# Editing an antibody Fv against a Nostocales toxin-antitoxin protein

We start with an antibody Fv whose heavy and light chains sit side by side across a strand and two helical stretches of its target, the cytotoxic translational repressor of a toxin-antitoxin stability system from Nostocales. Every structure and binding effect here is computed, and would need experiments to confirm it.

Target: MSYQVQVLSTAVQQIERLNSQVQQQVMKKLEDLASNPIPEGARNLAVGENLYLVVINEYRIVYHIQEQDLLITVTKVAHSQDY

Starting design: VH: EVQLQESGPSLVKPSQTLSLTCSVTGDTSTSIRWSWIRKFPGNKLEYMGYIDYDGNTDYHPSLKSRISITRDTSKNQHYLQLSSVTTEDTATYYCANLGSFYWGEGTLVTVSA VL: DIVLTQSPATLSVTPGDSVSLSCRASQSVSDLLHWYQQKSHESPRLLIKYATTLQSGIPSRFSGSGSGTDFTLSINSVETEDFGMYFCQQGYSDLLTFGGGTKLEIK

The two are predicted to dock like this:
């Protein structure tokens, strides 16, 4: 079962600010989420809202899961120290 | 799925500007950087540079004085211009999105008097 | 610049042989190394991404291993459609680079 992954324009802009190494690691993580949307270590940020966070190095990826549509929407990619 | 197609002249004279267009179709929701790559005779690949969603560019240091990558988002196209070409610029040119591993079909450009 | 050195430059084999292709990076690229196949007059075809992950639609006779500086592409039981050029590419640095390639040809 594979989810479609889309990235909101604000998250695209956040990814663009990252160096190539981190961009590649983020892209790899997004591919993994398509196959396994709630991996070990994922945090549910709001119970009942299907909003999740995963960590890669010093960065956090925030995303929403729509199970009926098999859709993941990435809403934020930010350094852990930026909140 | 994303599809990329290069277009432009296949023959360019020395000292002129090589100009190519990349036309993009399909779902680009995960596409961040749009790149140009060329393959020389003898099978050496060279990354030339990119343009991103916000229009920022970054170029290979050896090409910085001669290269321009631009885009028209309303047409889903991005463009390569390489000025002051010599026969050493003869290559197959590809547009690509290397973050998502999409490549165009490539177009051979010959620089010859 | 991160230099990728591929060896051997040429492999001459008979269909059914198993082969390994090497890519060595001048500094660590973590697992951000990708393998492509390119046949004459075609665009590069992704085989292995992130050192070890087989791309969807690529036959399972292809596999990748390694991390850091030493990487290997393996082809178990070469088929006639496998002849062509093979390139590694690193995505670790802002200046992306490719290896010089290995030509896989029929003996």
């Amino acid at each position: 079962m594979s989810y479609q992954v889309q990235v909101l324009s604000t998250a695209v802009q956040q990814i663009e600010r990252l160096n190539s190494q981190v961009q590649q690691q983020v892209m790899k993580k997004l591919e993994d989420l398509a196959s396994n949307p709630i991996p070990e270590g994922a945090r549910n940020l709001a119970v009942g809202e299907n909003l999740y966070l995963v960590v890669i190095n010093e960065y956090r990826i925030v995303y929403h899961i729509q199970e009926q549509d098999l859709l993941i929407t990435v809403t934020k990619v930010a350094h852990s120290q930026d909140y | 799925e994303v599809q990329l197609q290069e277009s432009g002249p296949s023959l360019v004279k020395p000292s002129q500007t090589l100009s190519l267009t990349c036309s993009v179709t399909g779902d680009t929701s995960t596409s961040i950087r749009w790149s140009w790559i060329r393959k020389f005779p003898g099978n050496k690949l060279e990354y030339m540079g990119y343009i991103d969603y916000d229009g920022n560019t970054d170029y290979h240091p050896s090409l910085k004085s001669r290269i321009s990558i631009t885009r028209d988002t309303s047409k889903n196209q991005h463009y390569l211009q390489l000025s002051s070409v010599t026969t050493e610029d003869t290559a197959t040119y590809y547009c690509a999105n290397l973050g998502s591993f999409y490549w165009g079909e490539g177009t051979l450009v010959t620089v010859s008097a | 610049d991160i230099v990728l050195t591929q060896s051997p430059a040429t492999l001459s084999v008979t269909p059914g042989d198993s082969v390994s292709l090497s890519c060595r990076a001048s500094q660590s690229v973590s697992d951000l190394l990708h393998w492509y196949q390119q046949k004459s007059h075609e665009s590069p075809r992704l085989l292995i991404k992130y050192a070890t992950t087989l791309q969807s639609g690529i036959p399972s006779r292809f596999s990748g291993s390694g991390s850091g500086t030493d990487f290997t592409l393996s082809i178990n039981s070469v088929e006639t459609e496998d002849f062509g050029m093979y390139f590694c590419q690193q995505g670790y640095s802002d200046l992306l680079t490719f290896g010089g390639g290995t030509k896989l040809e029929i003996k």

Numbering runs sequentially along each chain. Binder residues are marked heavy or light; all others are the target's.

Heavy CDR-H1 lies along Gln4 to Gln6, while heavy Ile32 and heavy Tyr53 meet the helix around Val12. The light chain covers Ser20, Gln21 and Gln24 and makes two salt bridges, light Asp31 to Lys28 and light Lys49 to Glu31. We compare each trial with the baseline, the best design so far.

1. We change heavy Asp27 to Asn and light Asp31 to Lys. The first aspartate hydrogen-bonds to Gln4; the second pairs with Lys28. The variant is predicted to behave as a compromised binder, and we keep the baseline. No reliable pose emerges, but replacing a salt bridge with two facing positive charges is a plausible cost.

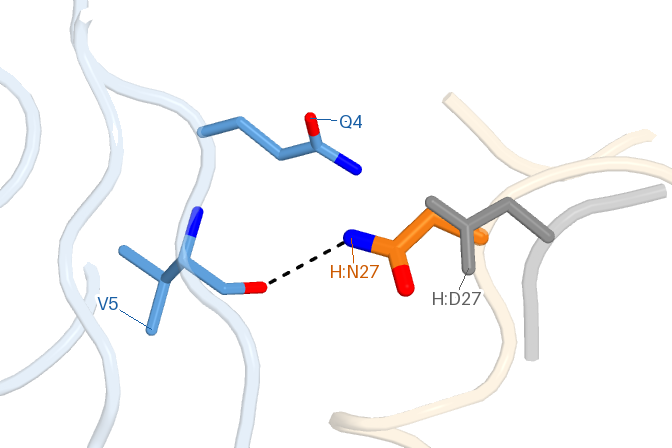
Heavy Asp27 to Asn beside Gln4 and Val5, with the old side chain gray, the new one orange and target residues blue. Here and below, any dashes link polar atoms that lie close in one sampled model; only those that persist from model to model count as bonds in the text.

2. Next come heavy Thr28 to Ser and heavy Asp54 to Ser. The threonine has no lasting contact; the aspartate hydrogen-bonds to Gln13 and lies near the similarly charged Glu16. With these edits, the binder is expected to underperform the baseline, so we drop them. Its placement is uncertain, leaving no contacts to explain why.

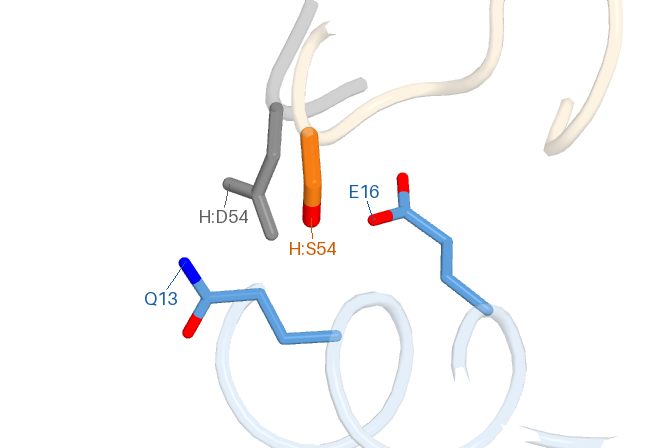
Heavy Asp54 to Ser near Gln13 and Glu16, with the variant laid onto the earlier pose.

3. We again take heavy Asp54, beside Gln13 and Glu16, to Ser, now with heavy Ser100 to Thr, a position that grazes Met27. This variant shows far better predicted binding and becomes the baseline. Heavy Ser54 hydrogen-bonds to Glu16 through backbone and side chain, while heavy Thr100 still only grazes Met27. Trading repulsion for hydrogen bonds probably helps, though the same serine appeared in trial 2, so the accompanying edit matters.

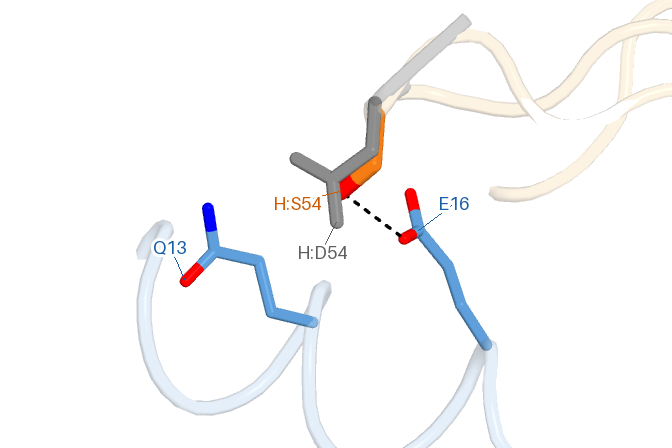
Heavy Asp54 to Ser, with Gln13 and Glu16.

4. We change heavy Ser29 to Thr, heavy Ile32 to Leu and light Ser93 to Asn. Heavy Ser29 lies against Gln6 and bonds backbone to backbone with Val7; the isoleucine contacts Val12, Ile15 and Glu16; light Ser93 brushes Ser20. Affinity is estimated to be far below that of the baseline, which stays. The leucine shifts to Ile15 and Met27, and the threonine bonds to Val5's backbone instead of Val7's. Light Asp94 also loses its bond to Ser20's backbone, so several small misfits may add up.

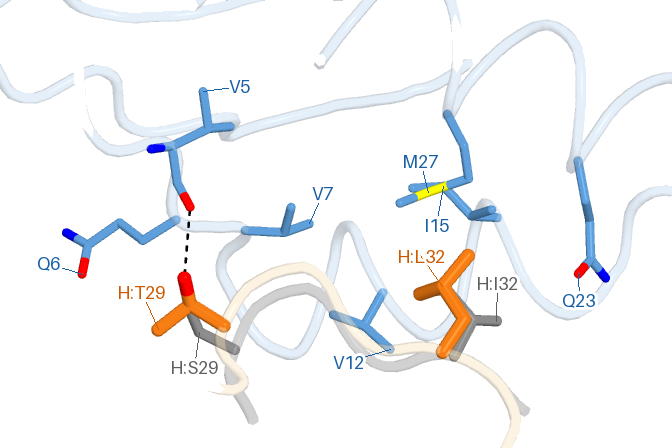
Heavy Ile32 to Leu and heavy Ser29 to Thr, with Val5 to Val7, Val12, Ile15 and Met27.

5. Now we take heavy Ile32 to Val and heavy Asp52 to Leu. Both old residues touch Glu16, and the isoleucine also meets Val12 and Ile15. The variant is modelled as a severely compromised binder and is set aside. It has no dependable pose; reduced hydrophobic contact from the shorter valine is one possible contributor.

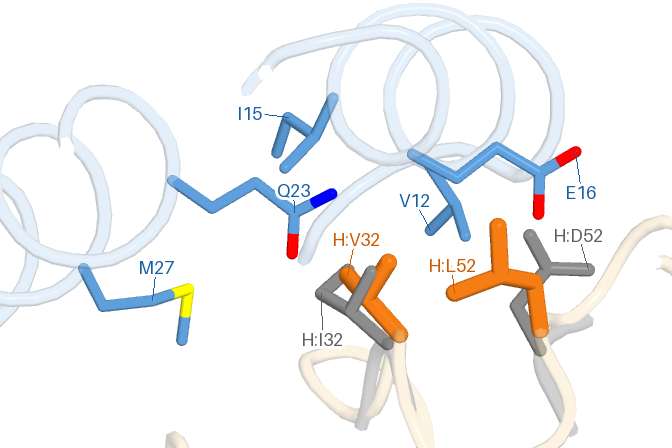
Heavy Ile32 to Val and heavy Asp52 to Leu, with Val12, Ile15 and Glu16.

6. We change light Tyr50 to Gln and light Ser93 to Tyr. The old tyrosine rests on Lys28 and bonds to its backbone; the serine skims Ser20. With both in place, the binder is predicted to fall far short of the baseline, and neither is kept. The pose is unresolved, but losing a ring against lysine's long aliphatic chain could hurt, as could new bulk near Ser20.

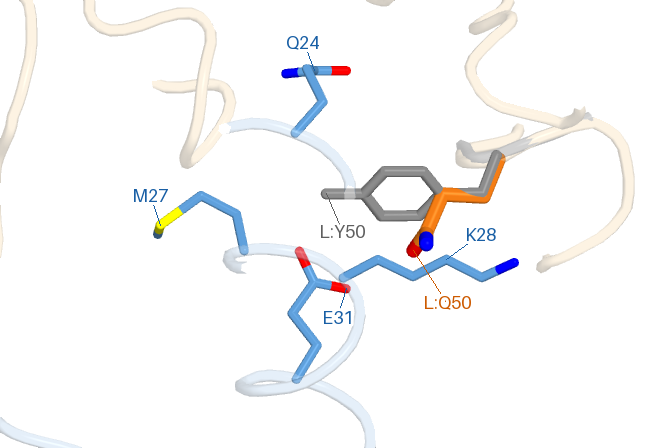
Light Tyr50 to Gln, overlaid on the earlier pose, with Gln24, Met27, Lys28 and Glu31.

7. We combine heavy Asp52 to Phe, heavy Gly99 to Leu and light Tyr92 to Val. The aspartate adjoins Glu16, the glycine hardly reaches Gln24 and Met27, and the tyrosine lies against Gln21 and hydrogen-bonds to it. The variant shows better computed binding, and all three edits enter the baseline. The leucine nestles against Gln23, Gln24 and Met27, and heavy Leu98 gains a backbone bond to Gln24. The phenylalanine meets Glu16, and the valine keeps the backbone bond to Gln21. Newly filled space may outweigh the contacts lost elsewhere.

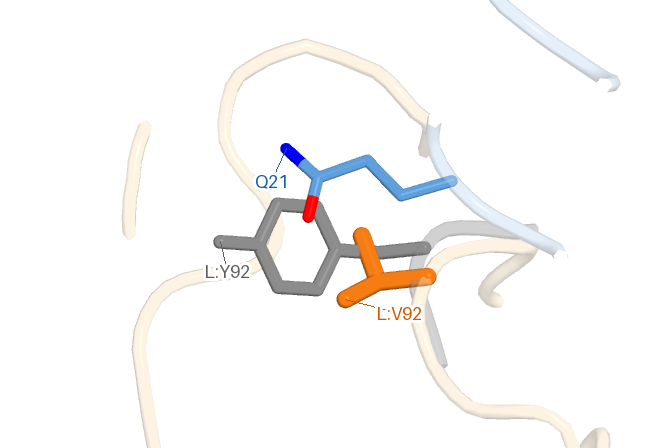
Light Tyr92 to Val beside Gln21.

8. We try light Ser30 to Thr and light Leu96 to Pro. The serine has no regular partner, and the leucine just reaches Ser20. Estimated affinity is close to that of the baseline, which stands. The threonine brushes Gln21 and the proline makes no lasting contact, suggesting that both positions are peripheral.

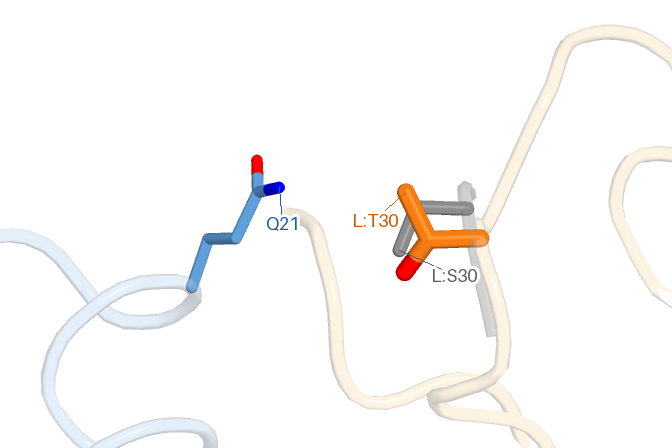
Light Ser30 to Thr beside Gln21.

9. We return heavy Phe52 to Asp and light Val92 to Tyr, at positions touching Glu16 and Gln21 respectively. The variant is predicted to behave as an improved binder and becomes the baseline. The tyrosine regains its extra hydrogen bond to Gln21, and heavy Tyr53 settles against Ser9 and Gln13, perhaps offsetting the restored repulsion with Glu16. Notice that only heavy Leu99 now separates us from the trial 3 design, which isolates that leucine as a gain.

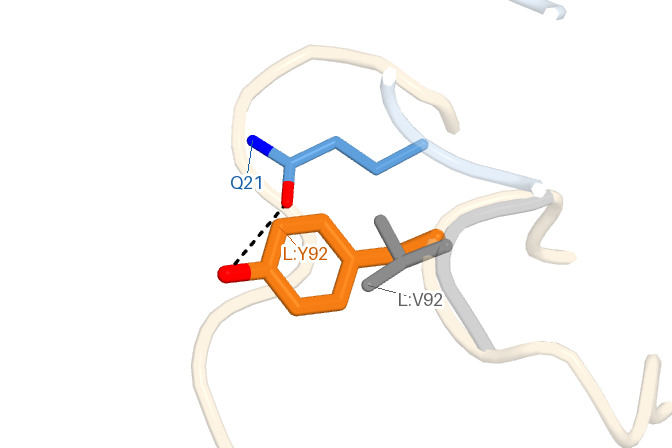
Light Val92 to Tyr beside Gln21.

10. We change heavy Ser29 to Lys and heavy Ser54 to His. The first serine holds Gln6 and Val7, the second Glu16. With these edits, the binder is expected to underperform the baseline by a wide margin, so we discard them. The histidine keeps the Glu16 bonds, but the lysine loses the Val7 backbone bond, and heavy Thr30 and heavy Tyr53 lose packing. Larger side chains probably unseat these loops.

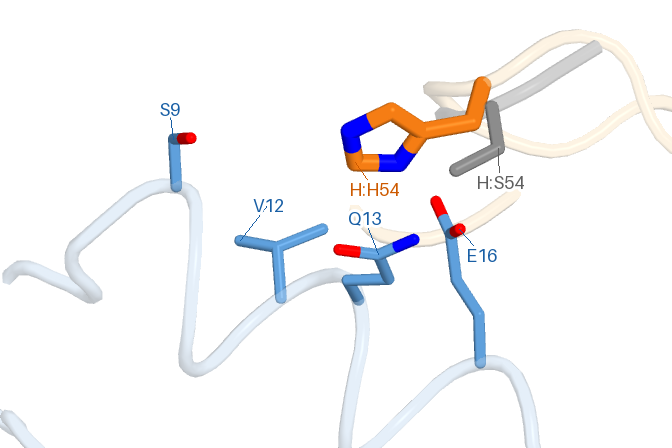
Heavy Ser54 to His, with Ser9, Val12, Gln13 and Glu16.

11. Next are heavy Asp52 to Phe and heavy Tyr53 to Leu. Both old residues contact Glu16, and the tyrosine spans Ser9, Val12 and Gln13. The variant shows poorer predicted binding, and the baseline holds. Although the phenylalanine reaches Gln23, the leucine retains only Val12; it apparently cannot cover the helix as a broad ring does.

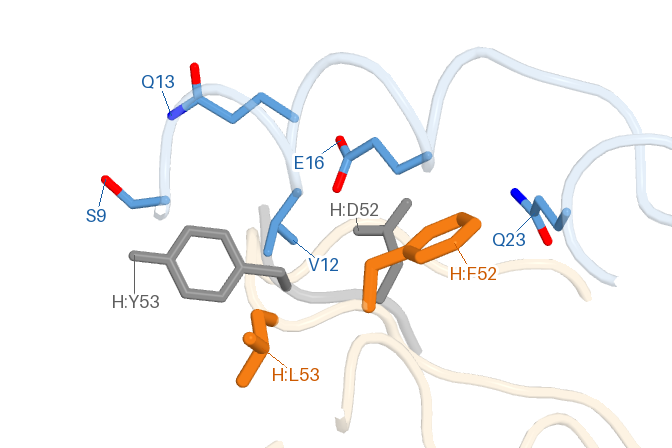
Heavy Tyr53 to Leu and heavy Asp52 to Phe, with Ser9, Val12, Gln13, Glu16 and Gln23.

12. We take light Tyr92 to Val and light Asp94 to Gln. The old residues bond to Gln21 and to Ser20's backbone respectively. Affinity is estimated to be about level with the baseline, which we keep. The valine gives up a bond to Gln21 but preserves the backbone pairing and packing, while the glutamine adds bonds to Ser20. These effects may cancel.

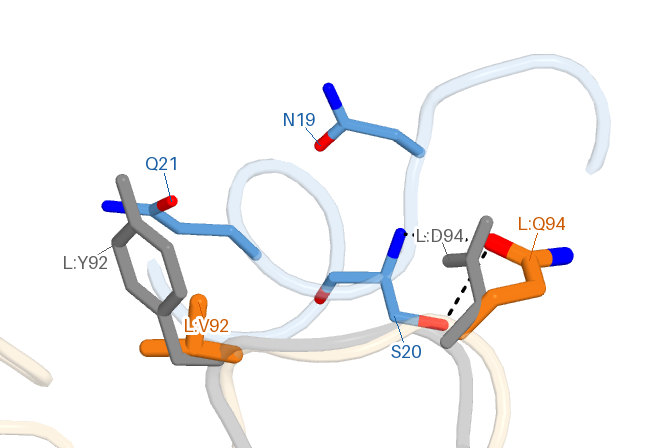
Light Tyr92 to Val and light Asp94 to Gln, with Asn19, Ser20 and Gln21.

13. We pair heavy Ile32 to Val with heavy Asp52 to Phe, replacing residues that together cover Val12, Ile15 and Glu16. The variant is modelled as a weaker binder and is not kept. The valine no longer reaches Val12, and heavy Tyr53 loses its hold on Gln13 and Glu16. A looser fit on this helix is the likely cause.

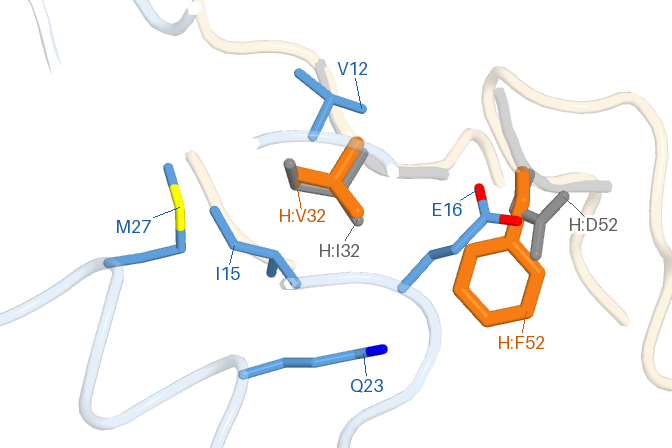
Heavy Ile32 to Val and heavy Asp52 to Phe, with Val12, Ile15 and Glu16.

14. We change heavy Phe101 to Tyr and light Tyr92 to Ile. The phenylalanine has no stable target contact; the old tyrosine grips Gln21. With these in place, the binder is predicted to trail the baseline, which remains. The isoleucine only skims Gln21, without the backbone bond that valine preserved, and heavy Leu99 leaves Met27. Those losses seem to outweigh new light-chain bonds to Gln24.

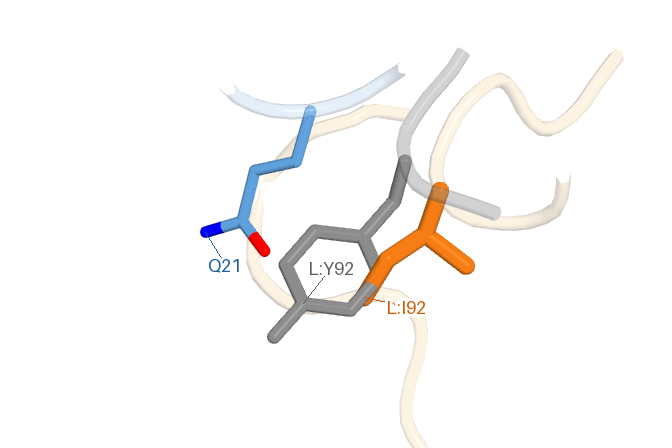
Light Tyr92 to Ile beside Gln21.

15. We combine heavy Thr30 to Tyr, heavy Ser54 to Lys and light Tyr92 to Gln. The old residues engage Val7, Glu16 and Gln21 respectively. The variant shows far poorer computed binding and is dropped. Lysine might seem a natural partner for Glu16, but no trustworthy pose emerges. Crowding where two small residues sat is possible, though we cannot single out an edit.

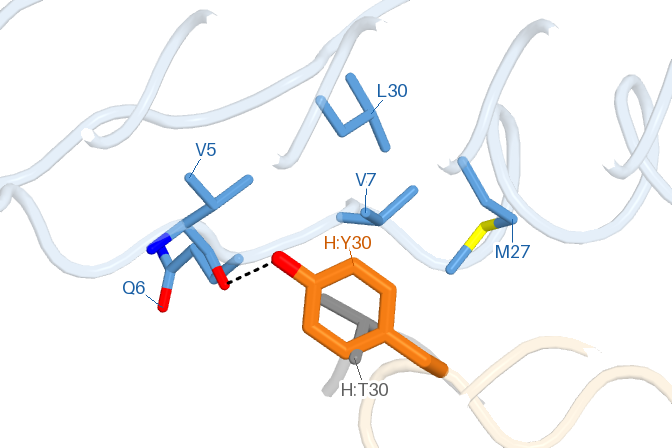
Heavy Thr30 to Tyr, with Val5 to Val7, Met27 and Leu30.

16. We revisit heavy Ile32 to Val and heavy Asp52 to Phe, over Val12, Ile15 and Glu16, adding light Leu96 to Phe at the edge of Ser20. Affinity is estimated to be lower than that of the baseline, which stays. As in trial 13, the valine misses Val12 and heavy Tyr53 leaves Gln13. Light Phe96 merely brushes Ser20 and Gln24, apparently too little to compensate.

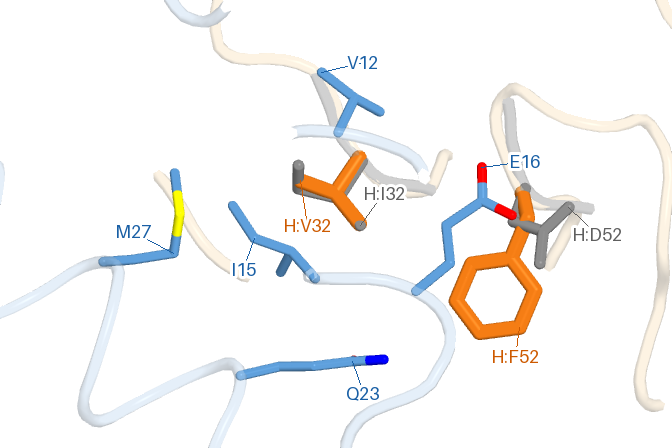
Heavy Ile32 to Val and heavy Asp52 to Phe, with Val12, Ile15, Glu16, Gln23 and Met27.

17. We change heavy Ser29 to Arg, heavy Tyr53 to Gly and light Leu32 to Ile. The serine holds Gln6 and Val7, the tyrosine covers Ser9, Val12 and Gln13, and the leucine meets Gln21 and Gln24. The variant is predicted to behave as a badly compromised binder and is discarded. The isoleucine keeps both contacts, but the arginine leaves the strand and the glycine retains only a backbone bond to Glu16. The heavy-chain losses probably dominate.

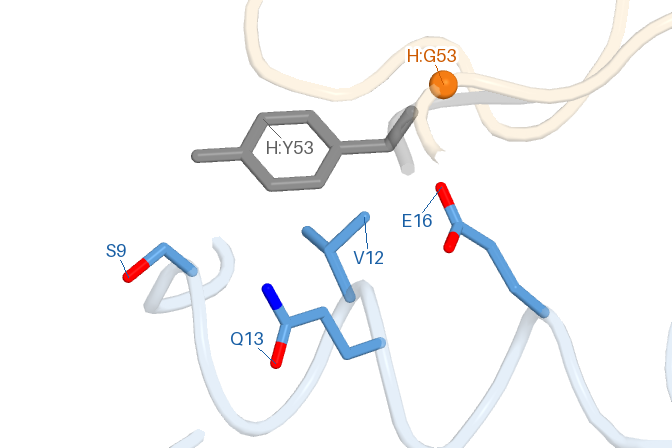
Heavy Tyr53 to Gly, with Ser9, Val12, Gln13 and Glu16.

The best design overall comes from trial 9 and carries heavy Asp54 to Ser, heavy Gly99 to Leu and heavy Ser100 to Thr. It is predicted to bind far better than the start, with a confidently modelled interface.

Final design: VH: EVQLQESGPSLVKPSQTLSLTCSVTGDTSTSIRWSWIRKFPGNKLEYMGYIDYSGNTDYHPSLKSRISITRDTSKNQHYLQLSSVTTEDTATYYCANLLTFYWGEGTLVTVSA VL: DIVLTQSPATLSVTPGDSVSLSCRASQSVSDLLHWYQQKSHESPRLLIKYATTLQSGIPSRFSGSGSGTDFTLSINSVETEDFGMYFCQQGYSDLLTFGGGTKLEIK

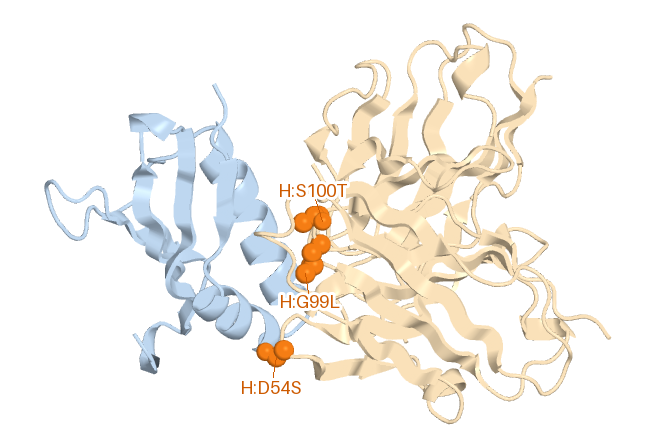
The whole final complex, with the target pale blue, the binder pale orange and side chains that differ from the start as orange spheres.

So what does this target want? The predictions favor well-fitted packing on its helices: heavy Ile32 reaching Val12 and Ile15, the ring of heavy Tyr53 across Ser9, Val12 and Gln13, and heavy Leu99 against Gln23, Gln24 and Met27. Only that leucine's benefit is isolated; the other preferences come from combined edits. Small polar residues are favored at heavy 29 and 30 along the strand, and at heavy 54 beside Glu16. On the light side, the predictions favor keeping both salt bridges, light Tyr50 against Lys28, and a residue at light 92, such as tyrosine, that preserves the backbone bond to Gln21.

They argue against enlarging those small residues, reshaping heavy Ile32, removing the rings of heavy Tyr53 or light Tyr50, or facing Lys28 with a positive charge. Nor need every like charge go: the best design keeps heavy Asp52 right beside Glu16.